# Editing a minibinder against a DUF2384 domain-containing protein

The target was a DUF2384 domain-containing protein from Pseudomonadota.

Target sequence: MSTAVFDPVAKSDSPFWQEIGVASRGPRLYAQIEKGLPFKTFKTLSTMTGINQQDLSEIVAIASATLQRRNKAGRFSKDESDRIYRLAHLLDSAIELFEGDRDAAKRWISKPIRGLGGARPVDMIGTYAQSEAVFDLIGRLEHGVFS

Starting binder sequence: MKFKDFDSPEDLDKMRKELKKEFGIDLKDRRNRNDFIEIITDEDATDETLEKQFEKIRKRNEERRKQ

The two are predicted to dock like this:
Amino acid sequence: MSTAVFDPVAKSDSPFWQEIGVASRGPRLYAQIEKGLPFKTFKTLSTMTGINQQDLSEIVAIASATLQRRNKAGRFSKDESDRIYRLAHLLDSAIELFEGDRDAAKRWISKPIRGLGGARPVDMIGTYAQSEAVFDLIGRLEHGVFS
Amino acid sequence: MKFKDFDSPEDLDKMRKELKKEFGIDLKDRRNRNDFIEIITDEDATDETLEKQFEKIRKRNEERRKQ
């Protein structure tokens, strides 16, 4: 009997990664993305963000018909999983920015933000280039506040 | 004080020091820090609204100390 039911994130610094069942980094993460993230991960992120599944699928660039097929199949494709991971990484980074205050992080990622041209952080994870701008802003905020 | 710019860590460090000096707000306090981040990143923030929001934080902190 393999570790198929075992969550590989037991050593994570963040309970967040344990809750969604995704390794935050390293070879286990690469394998999870390659295999495809389970649909349950997307459902959990929908709950955590307060964004319904239909809106969240648009945020991660998954068409409504495709989302229905993935629900039945139980897993996403590799490319879809990479975008879902980027959403998870955004939420984790926002929780860290707010020092564990998940309510503040939830509000912040869904608000138009000065410094992102008025875009919402969640709307900026569809491409790598957009996500770089968001993570860069988070880093600047973290370093400026802690220095 | 100009609170609109946070393009660099130096700008934020200057804001942090000025906030402590003018309003007595210490960003090492998690509640103050999180409020600051939400306030300065608000799309509609202006110098006037920022000063009003920082004054609200100052008064809230003063009320807590009296309790």

Every binding outcome here was computed from predicted structures, and neither structures nor outcomes were measured.

## Step 1: p.Phe3Tyr/p.Glu43Ile

Predicted affinity after p.Phe3Tyr/p.Glu43Ile stood about level with that of the template, the best design so far, which here was the starting binder. Both edits lay in loops. Either ring at position 3 only grazed target Arg114, and Ile43 rested against target Pro112 and Gly118 as glutamate had, suggesting that this contact needed no charge. Neither edit was kept.

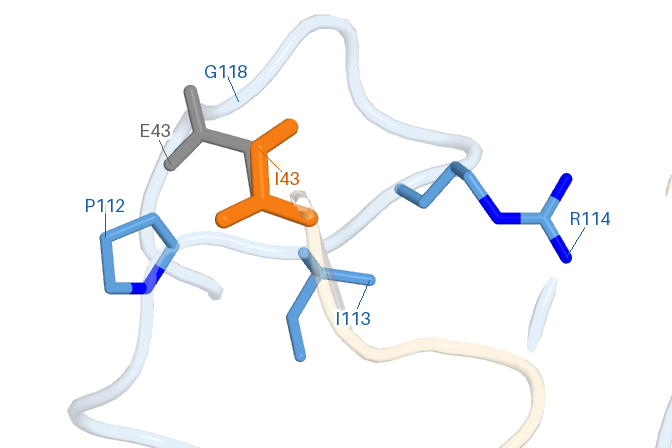
The p.Glu43Ile edit near target Pro112, Ile113, Arg114 and Gly118, with the old side chain gray, the new one orange and target residues blue. Only one of the repeated predictions is pictured each time, with dashes for its possible hydrogen bonds; the text counts only contacts that most of the models share.

## Step 2: p.Lys4Ile/p.Ser8Lys

The p.Lys4Ile/p.Ser8Lys binder was predicted to bind about as strongly as the template. Loop position 4 kept its backbone hydrogen bond to target Arg114 despite the new side chain, while position 8 gave up only a faint contact with target Arg140. The template stayed unchanged.

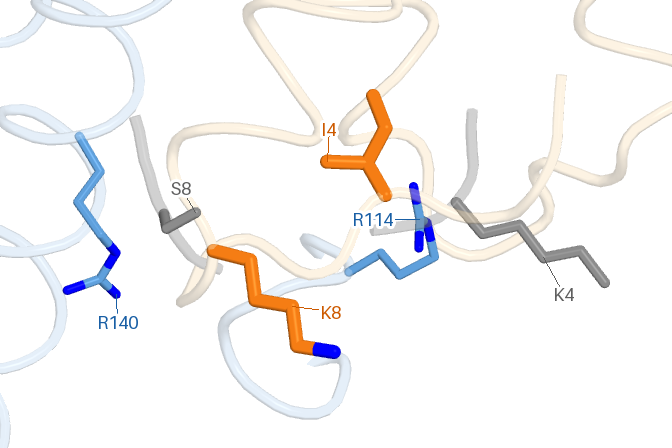
The p.Lys4Ile/p.Ser8Lys edits with target Arg114 and Arg140.

## Step 3: p.Asn34Arg

Set against the template, the p.Asn34Arg variant bound about the same in the model. In helix 2, Asn34 had touched target Phe98 and hydrogen-bonded to its backbone. The longer arginine lost that bond but reached target Ala104 and formed a salt bridge with target Asp101. Binder Arg30 and Arg33 also lost hydrogen bonds, so gains and losses may have cancelled. The edit was set aside.

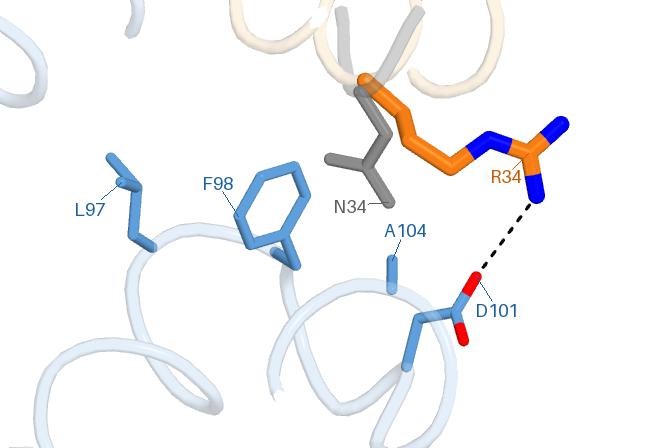
The p.Asn34Arg edit with target Leu97, Phe98, Asp101 and Ala104.

## Step 4: p.Arg16Ser

When p.Arg16Ser was put into the binder, predicted affinity held. Arg16, in helix 1, had only skimmed target Gly144, Val145 and Ser147, so a short serine with no lasting contact apparently sacrificed little. The template kept arginine.

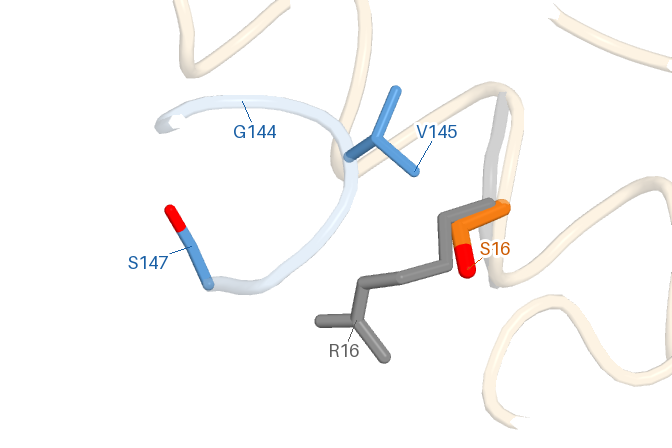
The p.Arg16Ser edit with target Gly144, Val145 and Ser147.

## Step 5: p.Leu27Glu/p.Arg30Glu

Computed affinity after p.Leu27Glu/p.Arg30Glu stood below the template's. Loop residue Leu27 had covered the hydrophobic target Val145, which glutamate scarcely reached. In helix 2, Arg30 had hydrogen-bonded to the backbone of target Glu99, whereas Glu30 brought a like charge near that residue. Lost packing, repulsion or both could explain the decline, and the pair was dropped.

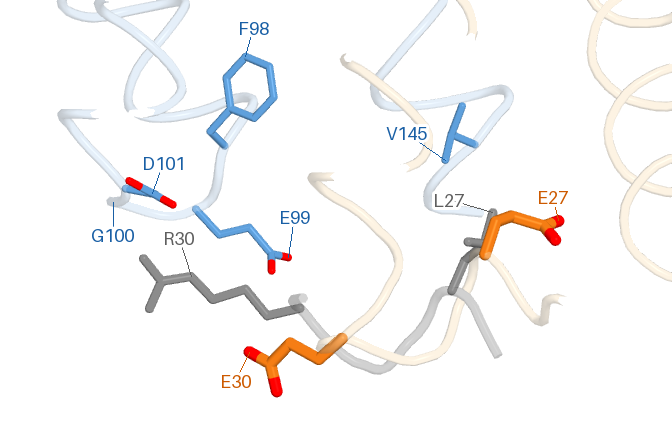
The p.Leu27Glu/p.Arg30Glu edits with target Glu99, Asp101 and Val145.

## Step 6: p.Asp7Ala

With p.Asp7Ala, the binder was expected to bind about as strongly as the template. This loop position kept its backbone hydrogen bond to target Arg140, suggesting that the carboxylate had contributed little. Alanine was not carried forward.

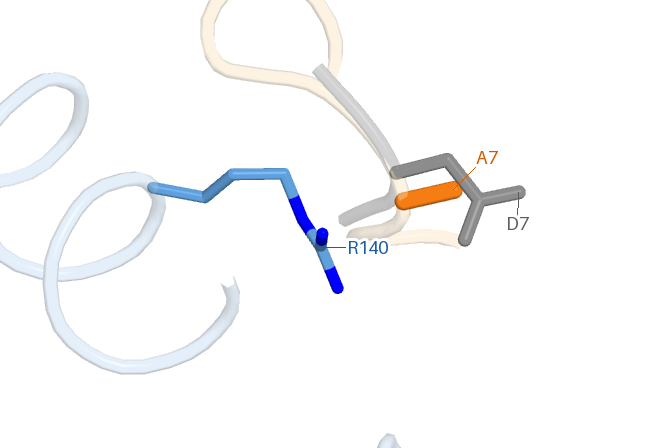
The p.Asp7Ala edit with target Arg140.

## Step 7: p.Ile37Phe

Compared with the template, the p.Ile37Phe variant was predicted to bind more weakly. Ile37, in helix 2, had nestled against target Leu97, Phe98 and Val145. Phenylalanine added target Leu141, but binder Arg33 lost its hydrogen bond to the target Leu97 backbone and its packing against target Glu99. The larger ring may have crowded this neighbour, and isoleucine stayed.

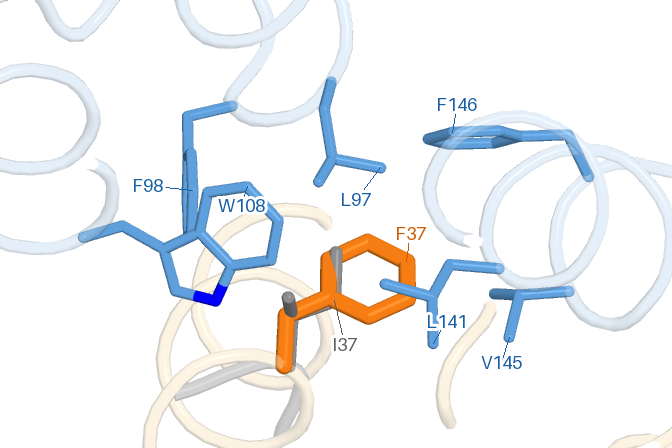
The p.Ile37Phe edit with target Leu97, Phe98, Leu141 and Val145.

## Step 8: p.Thr41Trp

When p.Thr41Trp was introduced, predicted affinity fell sharply. Thr41, in helix 2, had hydrogen-bonded to target Trp108, fitted against target Ile113 and Leu141, and paired backbones with target Arg114. The variant could not be placed reliably on the target, so crowding by tryptophan was only a plausible explanation. The edit was discarded.

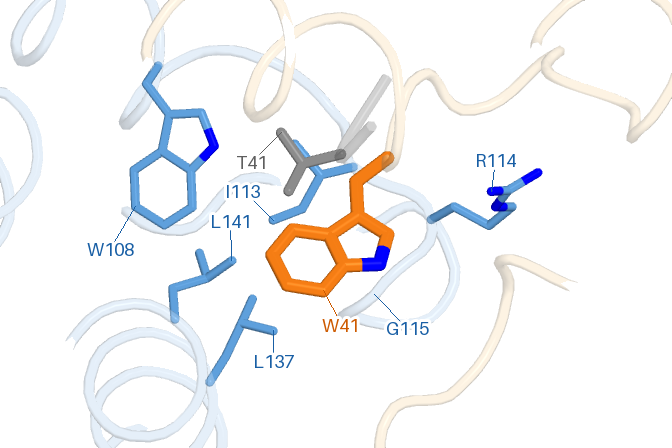
The p.Thr41Trp edit with target Trp108, Ile113, Arg114 and Leu141.

## Step 9: p.Phe3Leu

Modelled affinity after p.Phe3Leu stood above the template's. Where phenylalanine had only brushed target Arg114, leucine packed against it, and binder Asp5 in the same loop gained a salt bridge to that arginine. The smaller, branched side chain probably let the loop settle more snugly. This variant became the template.

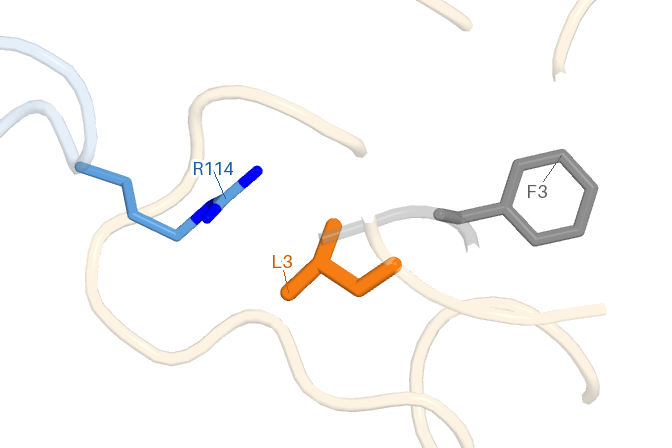
The p.Phe3Leu edit with target Arg114.

## Step 10: p.Asp13Thr

The p.Asp13Thr binder was computed to bind about as strongly as the new template. This helix 1 position lost a marginal contact with target Gly144, and binder Glu43 lost a backbone hydrogen bond to target Pro112, both at no evident cost. The edit was not kept.

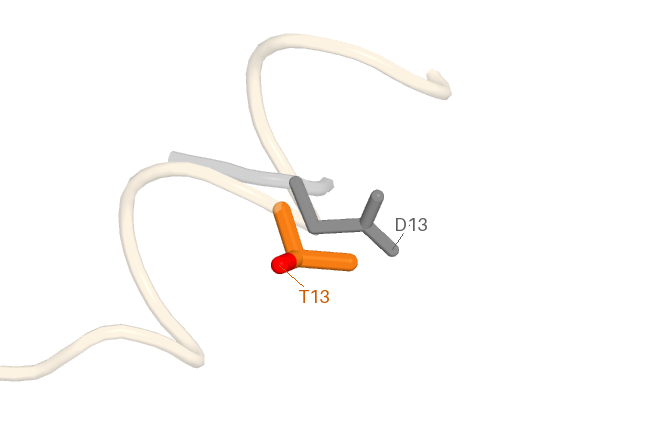
The p.Asp13Thr edit, with no target residue near enough to be drawn.

## Step 11: p.Thr41Met

Against the template, the p.Thr41Met variant bound far more weakly in the prediction. Methionine preserved threonine's packing and reached target Leu137, but lacked the hydroxyl and lost the hydrogen bond to target Trp108. Binder Phe6 also lost contact with target Gly115 and Leu137. Extra hydrophobic surface apparently could not repay these losses, and threonine stayed.

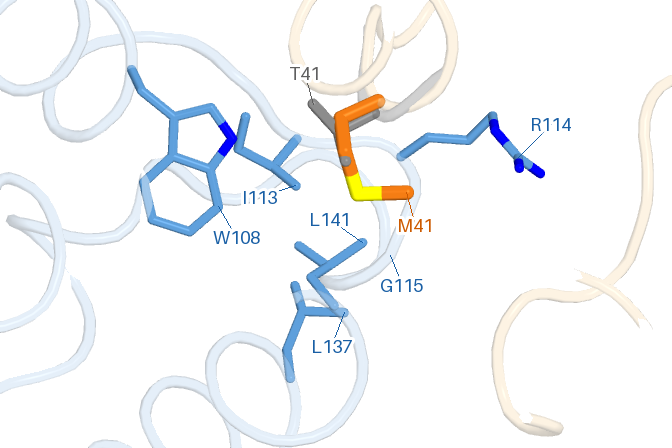
The p.Thr41Met edit with target Trp108, Ile113, Leu137 and Leu141.

## Step 12: p.Leu3Tyr/p.Phe36Trp

When p.Leu3Tyr/p.Phe36Trp went into the binder, expected affinity fell. Tyr3 traded leucine's packing against target Arg114 for a backbone hydrogen bond, and the salt bridge from binder Asp5 disappeared. In helix 2, Trp36 met target Val145 as phenylalanine had, but binder Ile37 no longer did. Either larger side chain could have been responsible, and both were dropped.

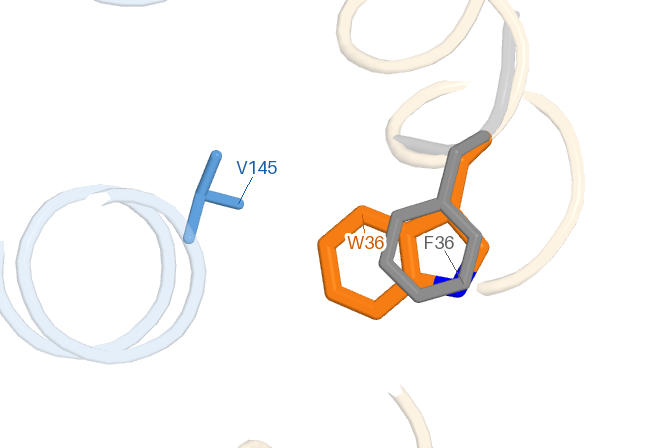
The p.Phe36Trp edit with target Val145.

## Step 13: p.Thr41Trp

Predicted affinity after p.Thr41Trp, now in the Leu3 background, stood far below the template's. Tryptophan spread across target Ile113, Arg114, Gly115, Leu137 and Leu141 but lacked threonine's hydrogen bond to target Trp108. Although some contacts formed elsewhere, binder Lys4, Asp5 and Phe6 each lost an interaction with target Arg114, suggesting that the ring displaced their loop. The edit was again discarded.

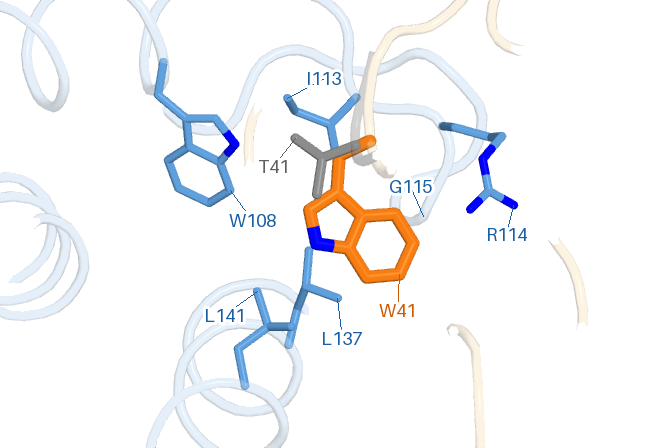
The p.Thr41Trp edit with target Trp108, Arg114, Gly115 and Leu137.

## Step 14: p.Asp42Pro/p.Ala45Pro

The p.Asp42Pro/p.Ala45Pro binder was modelled as binding far more weakly than the template. Both original loop residues had lain at the fringe of target Arg114. Pro42 remained peripheral and Pro45 made no stable contact, yet binder Leu3, Lys4 and Asp5 lost their interactions with that arginine. Proline restricts the backbone and lacks an amide hydrogen, so one or both edits may have reshaped this region. Neither was kept.

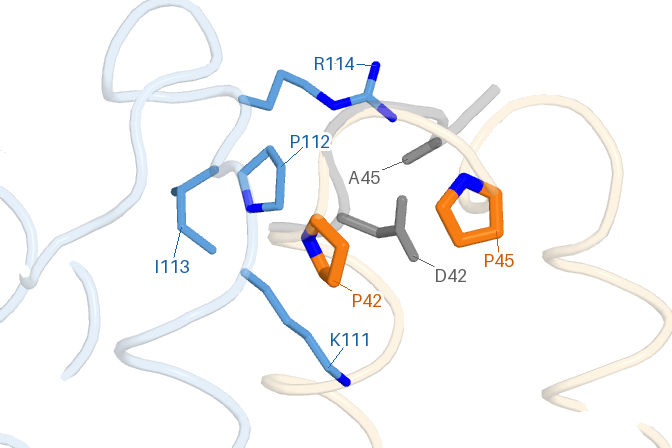
The p.Asp42Pro/p.Ala45Pro edits with target Lys111, Pro112, Ile113 and Arg114.

## Step 15: p.Ala45Ile

The p.Ala45Ile variant and the template were predicted to bind about equally. Like alanine, isoleucine made only glancing contact with target Arg114. Binder Asp5 lost its salt bridge to that residue, which suggested that the bridge alone did not explain the gain in step 9. The template kept alanine.

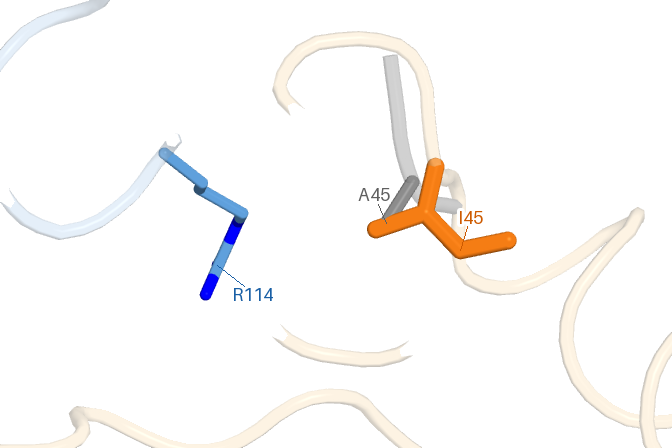
The p.Ala45Ile edit with target Arg114.

## Step 16: p.Asp7Leu/p.Leu12Val

When p.Asp7Leu/p.Leu12Val was put into the binder, computed affinity rose. In this template, Asp7 had hardly touched target Arg140. Leu7 made a backbone hydrogen bond to it and packed against target Arg114 and Leu137. In helix 1, the shorter Val12 kept contact with target Gly144 but released Leu141.

Binder Phe6 shifted from target Arg114 and Gly115 to Arg140, while binder Pro9 and Arg16 gained packing against target Arg140 and Val145, respectively. Better hydrophobic coverage may explain the gain, although neither edit was tested alone. Both entered the template.

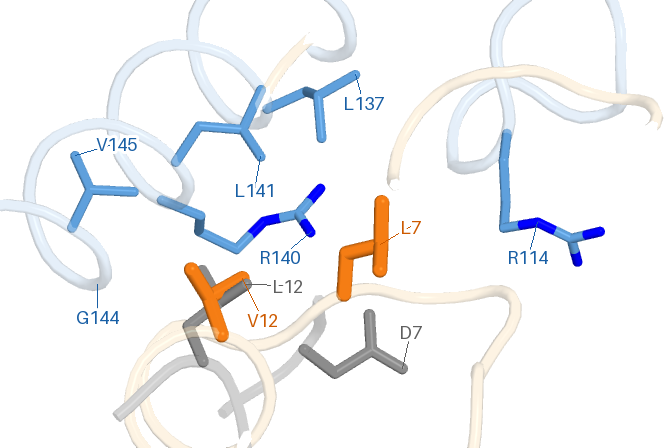
The p.Asp7Leu/p.Leu12Val edits with target Arg114, Leu137, Arg140, Leu141 and Gly144.

## Step 17: p.Arg30Met

Expected affinity after p.Arg30Met stood roughly level with the updated template's. Methionine still lay against target Glu99 but lost arginine's hydrogen bond to its backbone, so neither that bond nor the positive charge seemed essential. The edit was not adopted.

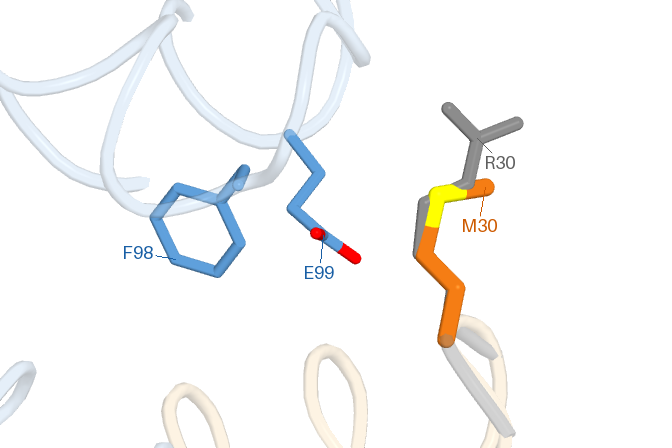
The p.Arg30Met edit with target Phe98 and Glu99.

## Step 18: p.Arg30Lys/p.Arg33Phe

With p.Arg30Lys/p.Arg33Phe, the binder was predicted to bind far more weakly than the template. Lys30 reproduced arginine's contacts with target Glu99. One turn along helix 2, Phe33 still packed against target Val145 and Phe146 but could make neither the salt bridge to target Glu99 nor the hydrogen bond to the target Leu97 backbone. Binder Glu38 also lost its salt bridge to target Lys111. These polar losses probably mattered, although the pairing isolated neither edit. Both were dropped.

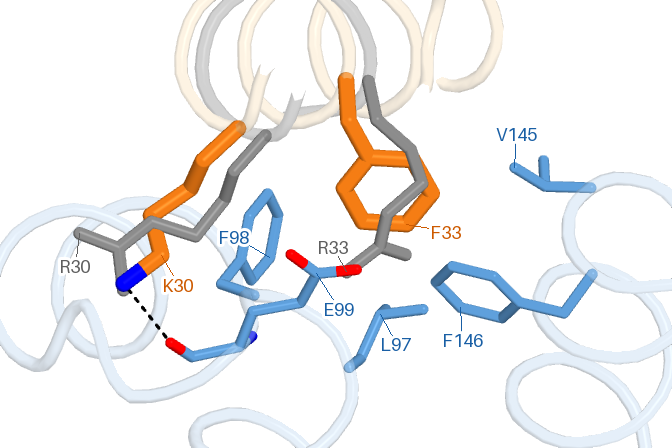
The p.Arg30Lys/p.Arg33Phe edits with target Leu97, Glu99, Val145 and Phe146.

## Step 19: p.Asp11Tyr/p.Arg33Phe

Beside the template, the p.Asp11Tyr/p.Arg33Phe variant bound far more weakly in the model. In helix 1, Tyr11 gained packing and a hydrogen bond with target Arg114, where aspartate had made no persistent contact, but binder Asp5, Glu43 and Ala45 lost bonds to that residue. Phe33 again lacked arginine's polar links to target Leu97 and Glu99. Two large declines sharing p.Arg33Phe pointed toward that edit without proving it responsible. The template was retained.

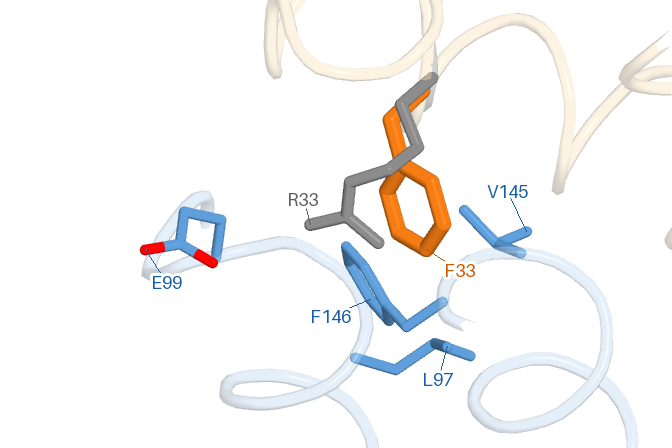
The p.Arg33Phe edit with target Leu97, Glu99, Val145 and Phe146.

## The resulting design

The best design overall carried p.Phe3Leu/p.Asp7Leu/p.Leu12Val. Its interface was modelled with confidence, and its predicted binding was far better than the starting binder's.

Final binder sequence: MKLKDFLSPEDVDKMRKELKKEFGIDLKDRRNRNDFIEIITDEDATDETLEKQFEKIRKRNEERRKQ

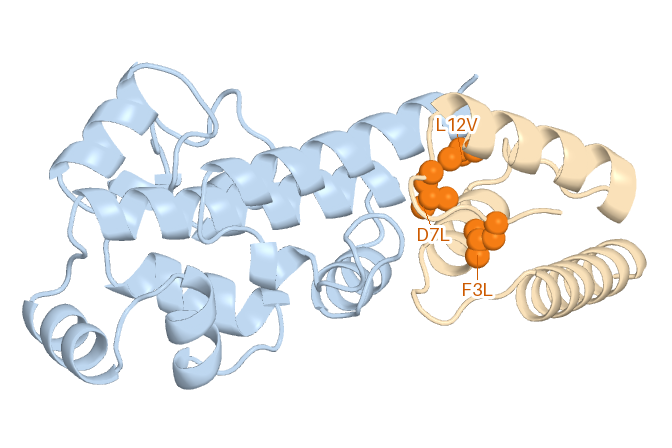
The whole final complex, with the target pale blue, the binder pale orange and side chains that differ from the start as orange spheres.

## What the predictions favored for this target

Binder helix 2 carried much of the interface. The predictions favored a small, hydrogen-bonding threonine at position 41, facing target Trp108, and isoleucine over phenylalanine at 37, against target Leu97 and Phe98. Paired edits also supported arginine at 33, opposite target Glu99.

The gains came near the binder's N terminus, from aliphatic side chains: leucine at 3 against target Arg114, and leucine at 7 together with valine at 12, along target Arg114, Leu137 and Gly144. Binder positions 4, 8, 13, 16, 34 and 43 tolerated the replacements tried, as did 30 with methionine and 45 with isoleucine.

The predictions most clearly disfavored bulky hydrophobic side chains at binder position 41, even when they touched more of the target. On the less direct evidence of paired edits, they also argued against phenylalanine at 33, glutamates at 27 and 30, tyrosine at 3 with tryptophan at 36, and prolines at 42 and 45.